The target is a DUF35 domain-containing protein from Pseudomonadota: MNDSPMVYTQISPATDWFFRHDNPSPNGPPIVYPVAVWAVVEGKRVIGLIAADLPLERGATQALHQVPPVPGIYLHISQLTEQEQASAKSR

The starting binder is a nanobody (VHH): EVQLLESGGGEVQPGGSLRLSCAASGFTFSSSIMSWYRQAPGKQREWVSIIWSGGTTYYAESVKGRFTISRDNAKNTLYLQMSSLRAEDTAVYYCARDDGEGGWFGDESSNDYWGQGTLVTVKP

Computed backbone of the complex, before any changes:
Amino acid sequence: MNDSPMVYTQISPATDWFFRHDNPSPNGPPIVYPVAVWAVVEGKRVIGLIAADLPLERGATQALHQVPPVPGIYLHISQLTEQEQASAKSR
Amino acid sequence: EVQLLESGGGEVQPGGSLRLSCAASGFTFSSSIMSWYRQAPGKQREWVSIIWSGGTTYYAESVKGRFTISRDNAKNTLYLQMSSLRAEDTAVYYCARDDGEGGWFGDESSNDYWGQGTLVTVKP
Repeated sequence: MNDSPMVYTQISPATDWFFRHDNPSPNGPPIVYPVAVWAVVEGKRVIGLIAADLPLERGATQALHQVPPVPGIYLHISQLTEQEQASAKSR
Repeated sequence: EVQLLESGGGEVQPGGSLRLSCAASGFTFSSSIMSWYRQAPGKQREWVSIIWSGGTTYYAESVKGRFTISRDNAKNTLYLQMSSLRAEDTAVYYCARDDGEGGWFGDESSNDYWGQGTLVTVKP
């Protein structure tokens, strides 16, 4: 009854925006994701969605997931180092 | 020092219009993400609208179609054009720099700087 998925009421492409958070490993580099879209949730707040592969049981398709629920911030591409930009592209 | 100063609030009849302004200083406004929030008496502060540096905008469902957020990067000023005002729009309106800390925009904890607020009263 109350198991409905989260409702996105507005979605539009994000361009040149990334979500960065600390690596869980203490010596690891920051984790950087390209943001695929901005999404308004329940008409009350906005979150970035990142692309990820689905499990391959019937073939791979990309799915949109909320940014990880960890301390992190959104940055424009102009605020990233070249290493961070390259890291984001490899994801 | 980051400063945000709202102005343009006042009393208005139902169905009326107001334009709020937010003068920004102390940071690079043209690259910022900016939001409007409001707090009605006895309620928690709620998100109203957001605008990215590139001009993309979103609105809370309660104001969509009636309010328009805009910015003038040359003047370091954020605007909220409010029209078709209703009694439930009565609130103190705040501008904020919204960096989406923790992944969410429109959450009170996502903003690192707030203005002092400007009161909008829509008469019954």

The site consists mostly of β-strands. Binder residues Ile33 (CDR1), Trp52 and Tyr58 (CDR2), and Phe105 (CDR3) cover a largely nonpolar surface that includes target Trp17, Trp38, Val40, Val46 and Tyr74. Binder Trp104 lies against target Val41 and the stretch from Arg45 to Ile47, while the CDR3 backbone forms hydrogen bonds with target Val46, Gly72 and Tyr74. Residues are numbered sequentially along each chain, without an antibody numbering scheme.

The structures here are computed models, and every effect on binding is a prediction drawn from them.

## Mutant 1: Asp99Arg

Relative to the starting binder, Asp99Arg in CDR3 is predicted to be beneficial. The aspartate only grazes target Tyr74, whereas the arginine rests against target Ile73. No salt bridge appears, so the advantage may come from arginine's long aliphatic stem reaching a nonpolar neighbor. This mutant becomes the running best.

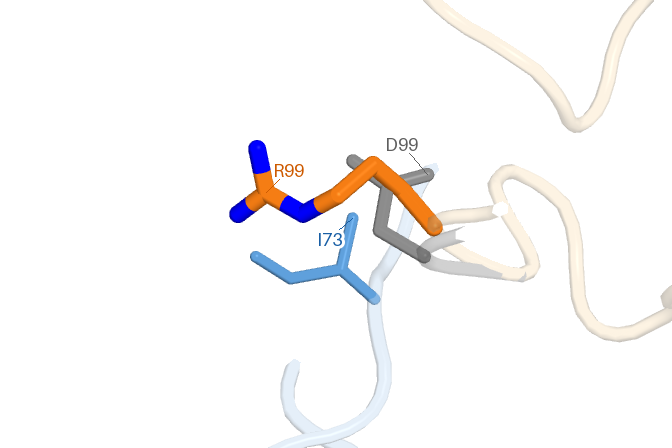
Asp99Arg beside target Ile73, with the old side chain in gray, the new one in orange and the target's residues in blue. The close-ups each come from a single predicted structure, whose polar contacts are dashed; the text follows the consensus of the predictions, so the two can differ.

## Mutant 2: Tyr58Arg

Tyr58Arg in CDR2 is predicted to be strongly deleterious. The tyrosine contacts target Gln10, Trp38, Val40 and Val46 and hydrogen-bonds to Ser12. With arginine, the binder cannot be placed reliably on the target, plausibly because a flexible, charged group suits this mostly hydrophobic patch poorly.

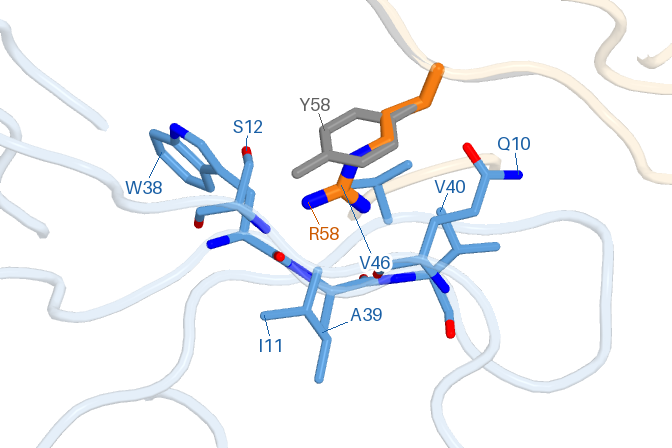
Tyr58Arg overlaid on the earlier pose, near target Gln10, Ser12, Trp38, Val40 and Val46.

## Mutant 3: Ile33Val + Phe105Arg

Together, Ile33Val + Phe105Arg are predicted to be severely deleterious. In the running best, Ile33 touches target Trp17, and Phe105 sits among target Trp38, Val46 and Tyr74, pairing its backbone with that of Val46. The mutant yields no dependable complex. Burying a charge in place of the phenyl ring is a likely cause, although the shortening of residue 33 may contribute.

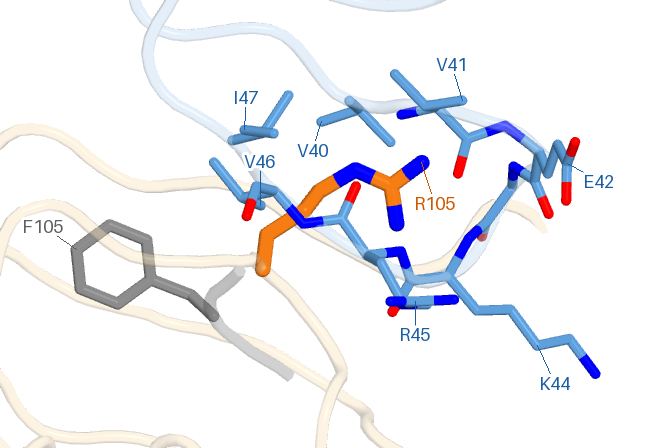
Phe105Arg superimposed on the earlier pose, alongside target Val40 through Ile47.

## Mutant 4: Asp107Arg

A strongly deleterious effect is predicted for Asp107Arg in CDR3. The aspartate forms a salt bridge with target Arg45, and after the charge reversal no credible binding geometry emerges. The simplest inference is that an attraction has given way to repulsion between two arginines.

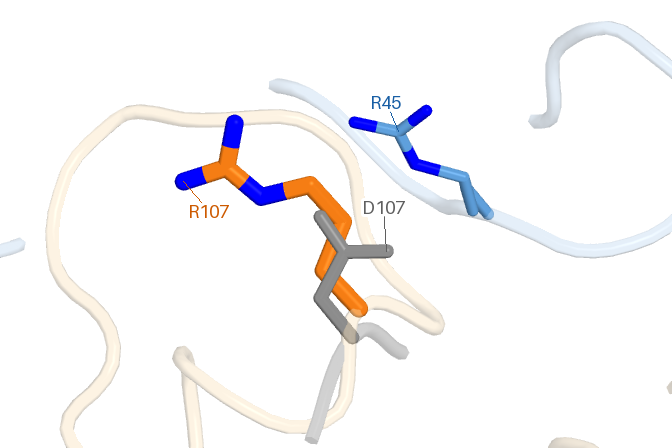
Asp107Arg laid onto the earlier pose, next to target Arg45.

## Mutant 5: Trp52Tyr + Gly103Ile

The pair Trp52Tyr + Gly103Ile is predicted to be highly deleterious. Trp52 spans target Trp17, Trp38 and Val46, and the backbone of Gly103 hydrogen-bonds to target Tyr74. The mutant's placement is too uncertain to assign contacts. A smaller ring may cover the patch less well, or a β-branched residue may strain CDR3; these effects cannot be separated here.

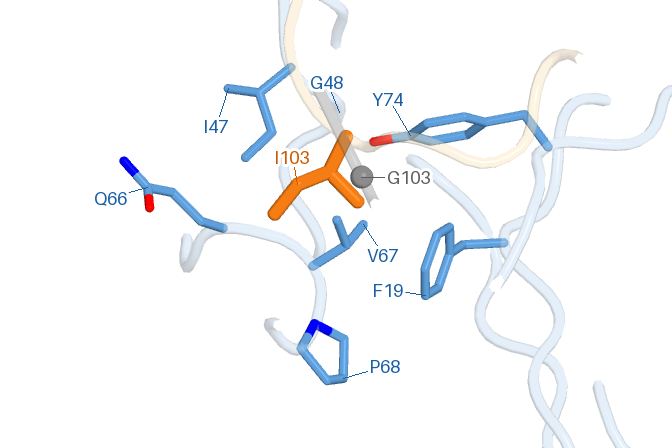
Gly103Ile overlaid on the earlier pose, with target Phe19, Ile47, Val67 and Tyr74 among its neighbors.

## Mutant 6: Tyr58Phe

Tyr58Phe is predicted to be beneficial. Removing the hydroxyl gives up the hydrogen bond to target Ser12, but the ring keeps its contacts with Gln10, Trp38, Val40 and Val46 and now also lies against Ile11 and Ser12. Elsewhere, binder Glu101 loses its packing against target Ile73. The hydrogen bond may not have repaid the cost of desolvating the hydroxyl, or the plain ring may simply seat better. Phe58 joins Arg99 in the running best.

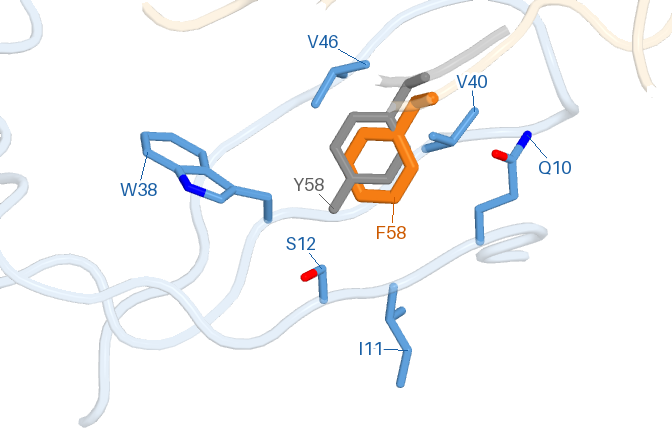
Tyr58Phe among target Gln10, Ile11, Ser12, Trp38, Val40 and Val46.

## Mutant 7: Phe58Ile + Glu101Ser

The net effect of Phe58Ile + Glu101Ser is predicted to be roughly neutral. Of the ring's target partners, isoleucine retains only Val40 and Val46. Ser101 brushes target Gly72, as the glutamate does, and also Ile73. Binder Arg99 gains a backbone hydrogen bond with target Tyr74, while binder Trp104 loses contact with target Gln66. Gains and losses may cancel, or the two valines may supply much of what position 58 needs. Neither substitution is carried forward.

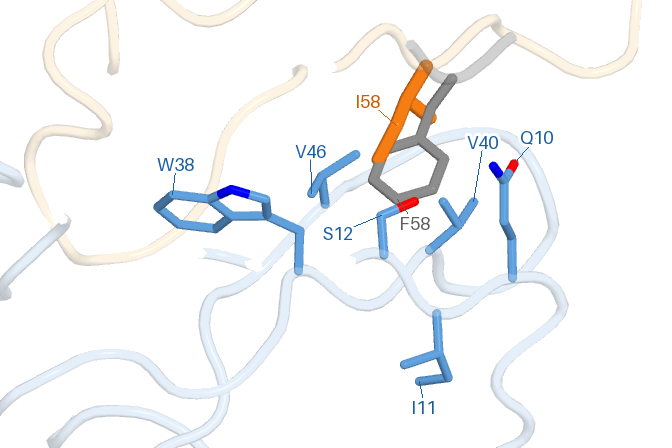
Phe58Ile with target Gln10 through Ser12, Trp38, Val40 and Val46.

## Mutant 8: Phe58His + Gly103Ile

Combining Phe58His + Gly103Ile is predicted to be strongly deleterious. No trustworthy pose remains in which to assess the ring's packing around target Val40 or the backbone bond from residue 103 to target Tyr74. Histidine is more polar than phenylalanine and may fit the patch less well. Gly103Ile is shared with mutant 5, which makes it a suspect without isolating its effect.

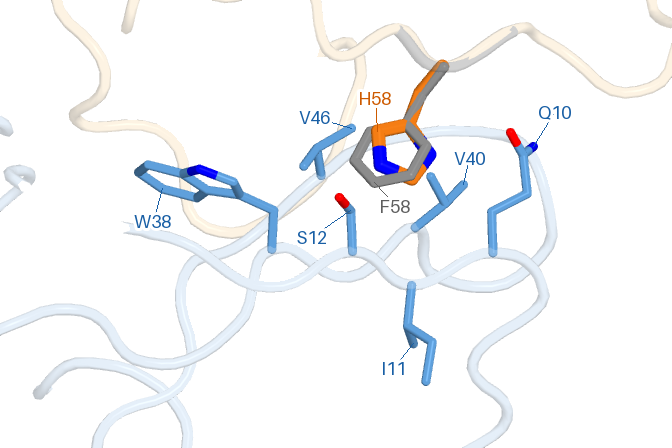
Phe58His superimposed on the earlier pose, near target Gln10 through Ser12, Trp38, Val40 and Val46.

## Mutant 9: Ile50Leu

In CDR2, Ile50Leu is predicted to be deleterious. Isoleucine scarcely reaches target Val46, whereas leucine packs against it, and binder Trp47 gains a contact with target Arg45. These added contacts do not explain the result, and Ile50 stays.

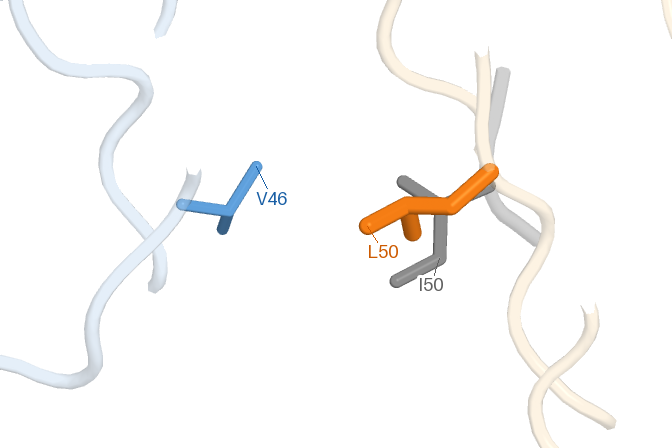
Ile50Leu beside target Val46.

## Mutant 10: Trp104Gly

Trp104Gly is predicted to be severely deleterious. In the running best, the indole covers target Val41, Arg45, Val46, Ile47 and Gln66. Glycine makes only glancing contact with Val46, Ile47 and Tyr74. The penalty probably reflects the loss of a broad buried surface, perhaps compounded by a more flexible loop.

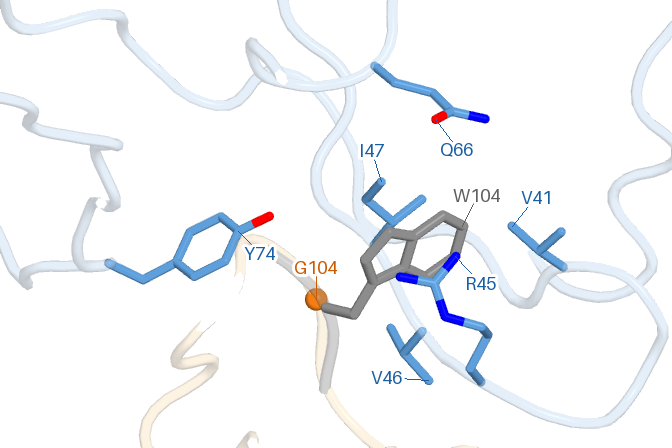
Trp104Gly with target Val41, Arg45, Val46, Ile47, Gln66 and Tyr74.

## Mutant 11: Ile33Tyr + Gly103Ala

For Ile33Tyr + Gly103Ala, the predicted effect is strongly deleterious. Tyr33 preserves the contact with target Trp17 and adds a hydrogen bond to the backbone of target Tyr74. Ala103 keeps the glycine's backbone bond to Tyr74 and also touches target Ile47. Binder Gly100 and Glu101 gain contacts with target Tyr74 and Ile73, respectively, while binder Phe58 loses target Ile11. This mostly richer interface does not account for so large a penalty; strain from either larger residue is one possibility.

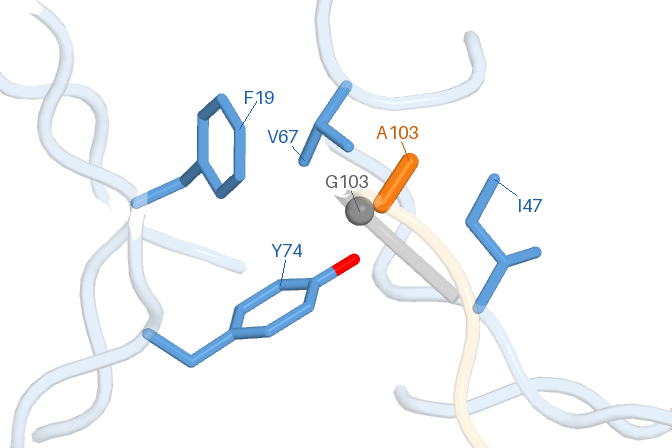
Gly103Ala among target Phe19, Ile47, Val67 and Tyr74.

## Mutant 12: Trp104Asp

The substitution Trp104Asp is predicted to be highly deleterious. Aspartate still contacts target Arg45 and Ile47 and forms a salt bridge with the arginine, but it gives up Val41, Val46 and Gln66. The ion pair apparently cannot compensate for the lost packing and for placing a carboxylate beside a nonpolar side chain.

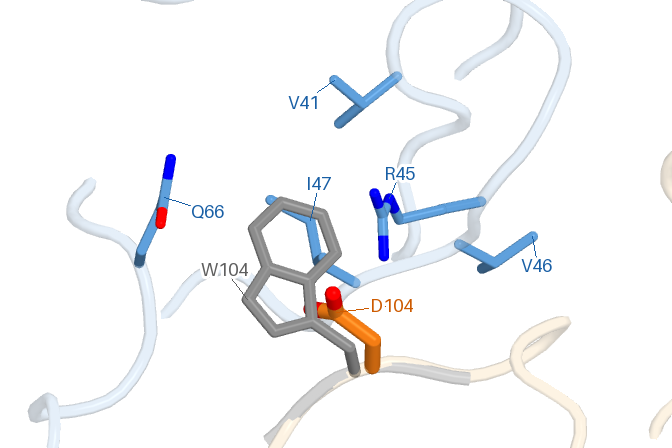
Trp104Asp near target Val41, Arg45, Val46, Ile47 and Gln66.

## Mutant 13: Trp104Leu

Trp104Leu is predicted to be deleterious. Leucine reaches only target Arg45 and Ile47, and the salt bridge from binder Asp107 to Arg45 disappears. The penalty is milder than with glycine or aspartate, which suggests that a medium-sized hydrophobic side chain does part of the indole's work.

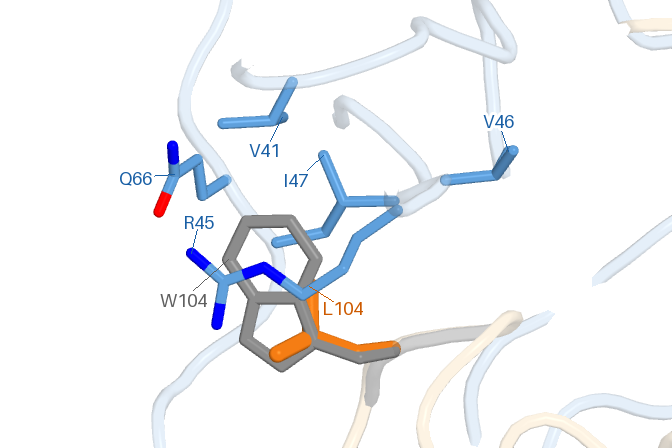
Trp104Leu against target Val41, Arg45 through Ile47, and Gln66.

## Mutant 14: Trp104Leu + Asp107His

A deleterious effect is predicted for Trp104Leu + Asp107His. Leucine again retains only target Arg45 and Ile47, and histidine has no stable target contact to replace the salt bridge. Binder Trp47 picks up a contact with Arg45. The result resembles that of Trp104Leu alone, perhaps because that substitution already breaks the bridge.

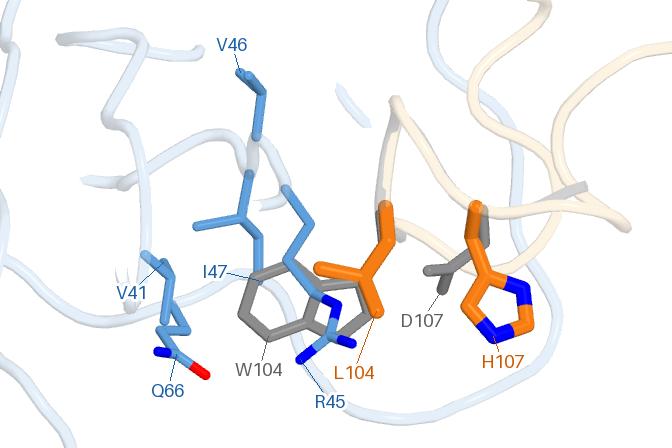
Trp104Leu + Asp107His with target Val41, Arg45, Val46, Ile47 and Gln66.

## Mutant 15: Glu101Thr + Asn111Val

The CDR3 pair Glu101Thr + Asn111Val is predicted to be beneficial. Where glutamate merely skims target Gly72, threonine packs against target Ile73, and binder Arg99 gains a backbone hydrogen bond with target Tyr74. A β-branched residue may favor an extended backbone beside this strand. Residue 111 has no persistent target contact in either form, but it could influence the loop's shape, so the credit belongs to the pair. Both substitutions enter the running best.

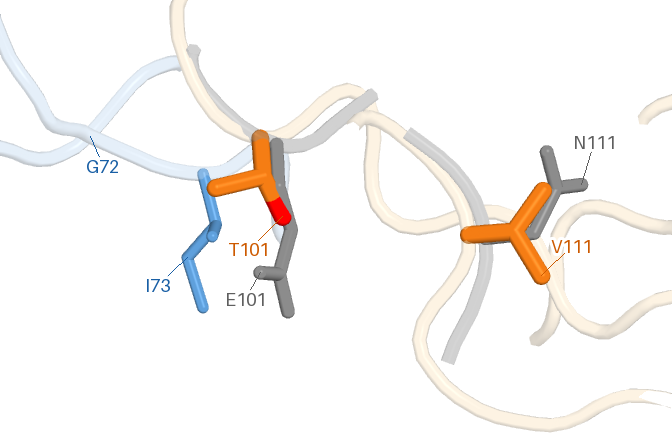
Glu101Thr + Asn111Val, shown with target Gly72 and Ile73.

## Mutant 16: Ser53Arg + Phe105Leu

Ser53Arg + Phe105Leu is predicted to be deleterious. In CDR2, serine lightly touches target Trp17 and His76; arginine lies against His76, and binder Ser31 loses its contact with that residue. Leu105 keeps the phenylalanine's target partners, Trp38, Val46 and Tyr74, along with the backbone bond to Val46. Binder Trp47 and Phe58 add contacts with target Val40 and Ala39, respectively. The contacts offer no clear cause, though leucine may fill an aromatic environment less well than a ring does.

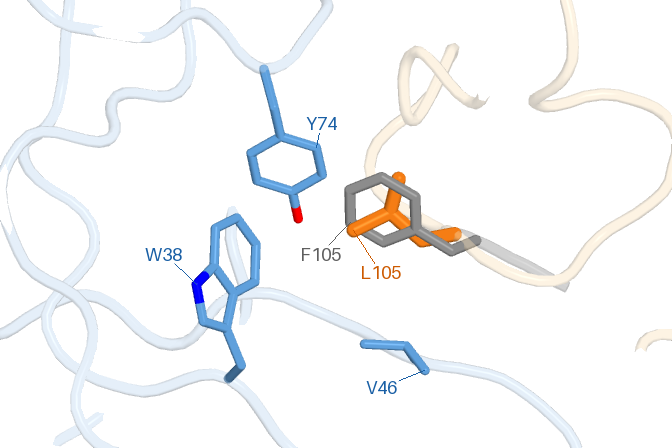
Phe105Leu among target Trp38, Val46 and Tyr74.

## Mutant 17: Thr101His + Gly103Leu

Introducing Thr101His + Gly103Leu is predicted to be deleterious. Histidine maintains the contact with target Ile73, and leucine reaches target Phe19 and Pro69 while keeping the backbone bond to Tyr74. However, binder Arg99 loses both its packing against Ile73 and its backbone bond with Tyr74, and binder Ser31 parts from target His76. Accommodating the larger side chains seems to disturb other parts of the interface.

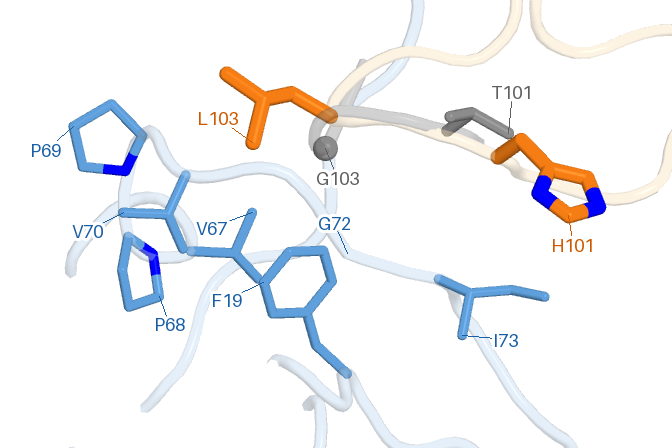
Thr101His + Gly103Leu near target Phe19, Val67 through Val70, Gly72 and Ile73.

## Mutant 18: Trp104Arg

The prediction for Trp104Arg is deleterious. In place of the indole's packing across target Val41 and Arg45 through Ile47, arginine rests on Ile47 and brings its positive charge close to Arg45. The contact between binder Ser31 and target His76 is also lost. Despite the like charges, the penalty is smaller than that of aspartate in an earlier background, suggesting that nonpolar bulk matters more here than charge complementarity.

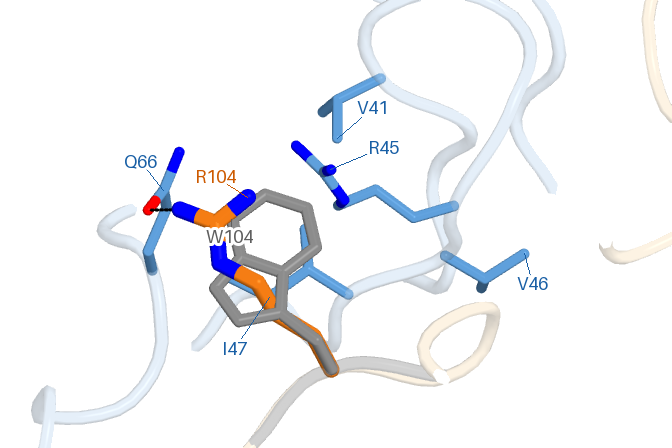
Trp104Arg beside target Val41, Arg45, Val46, Ile47 and Gln66.

## The resulting interface

The highest-ranked design is mutant 15, which carries Tyr58Phe + Asp99Arg + Glu101Thr + Asn111Val. It is predicted to bind far better than the starting nanobody, and its interface is modeled with confidence.

Its sequence is: EVQLLESGGGEVQPGGSLRLSCAASGFTFSSSIMSWYRQAPGKQREWVSIIWSGGTTFYAESVKGRFTISRDNAKNTLYLQMSSLRAEDTAVYYCARDRGTGGWFGDESSVDYWGQGTLVTVKP

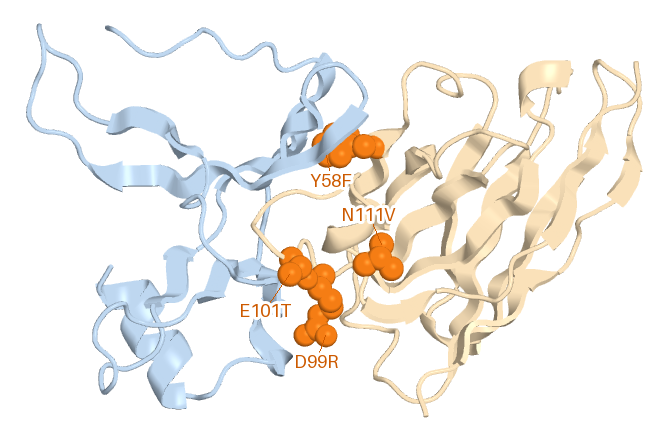
The whole final complex, with the target in pale blue, the binder in pale orange and the side chains that differ from the start as orange spheres.

Against this target, the predictions favor an aromatic core laid over the hydrophobic strands. Binder Trp104, covering target Val41 and Arg45 through Ile47, outranks every replacement tried. Position 58 favors a nonpolar side chain over target Val40 and Val46, with phenylalanine preferred to tyrosine and isoleucine tolerated in one pairing. Binder Ile33, Trp52 and Phe105 complete the cover of target Trp17, Trp38, Val46 and Tyr74, although the case for keeping them rests on double mutants.

Around this core, the models favor an acidic residue at binder position 107 facing target Arg45, and a CDR3 backbone that hydrogen-bonds to target Val46, Gly72 and Tyr74. Binder Arg99 and Thr101, the latter assessed only together with Val111, offer aliphatic surface to target Ile73. Glycine is the safest choice at position 103, since every mutant replacing it ranks lower, though each also carries a second substitution.

The predictions argue against arginine at binder positions 58 and 107, probably also at 105, against small or charged residues at 104, and against leucine at 50. Extra contacts alone are an unreliable guide, since several mutants gain packing, a hydrogen bond or a salt bridge and are still predicted to bind less well.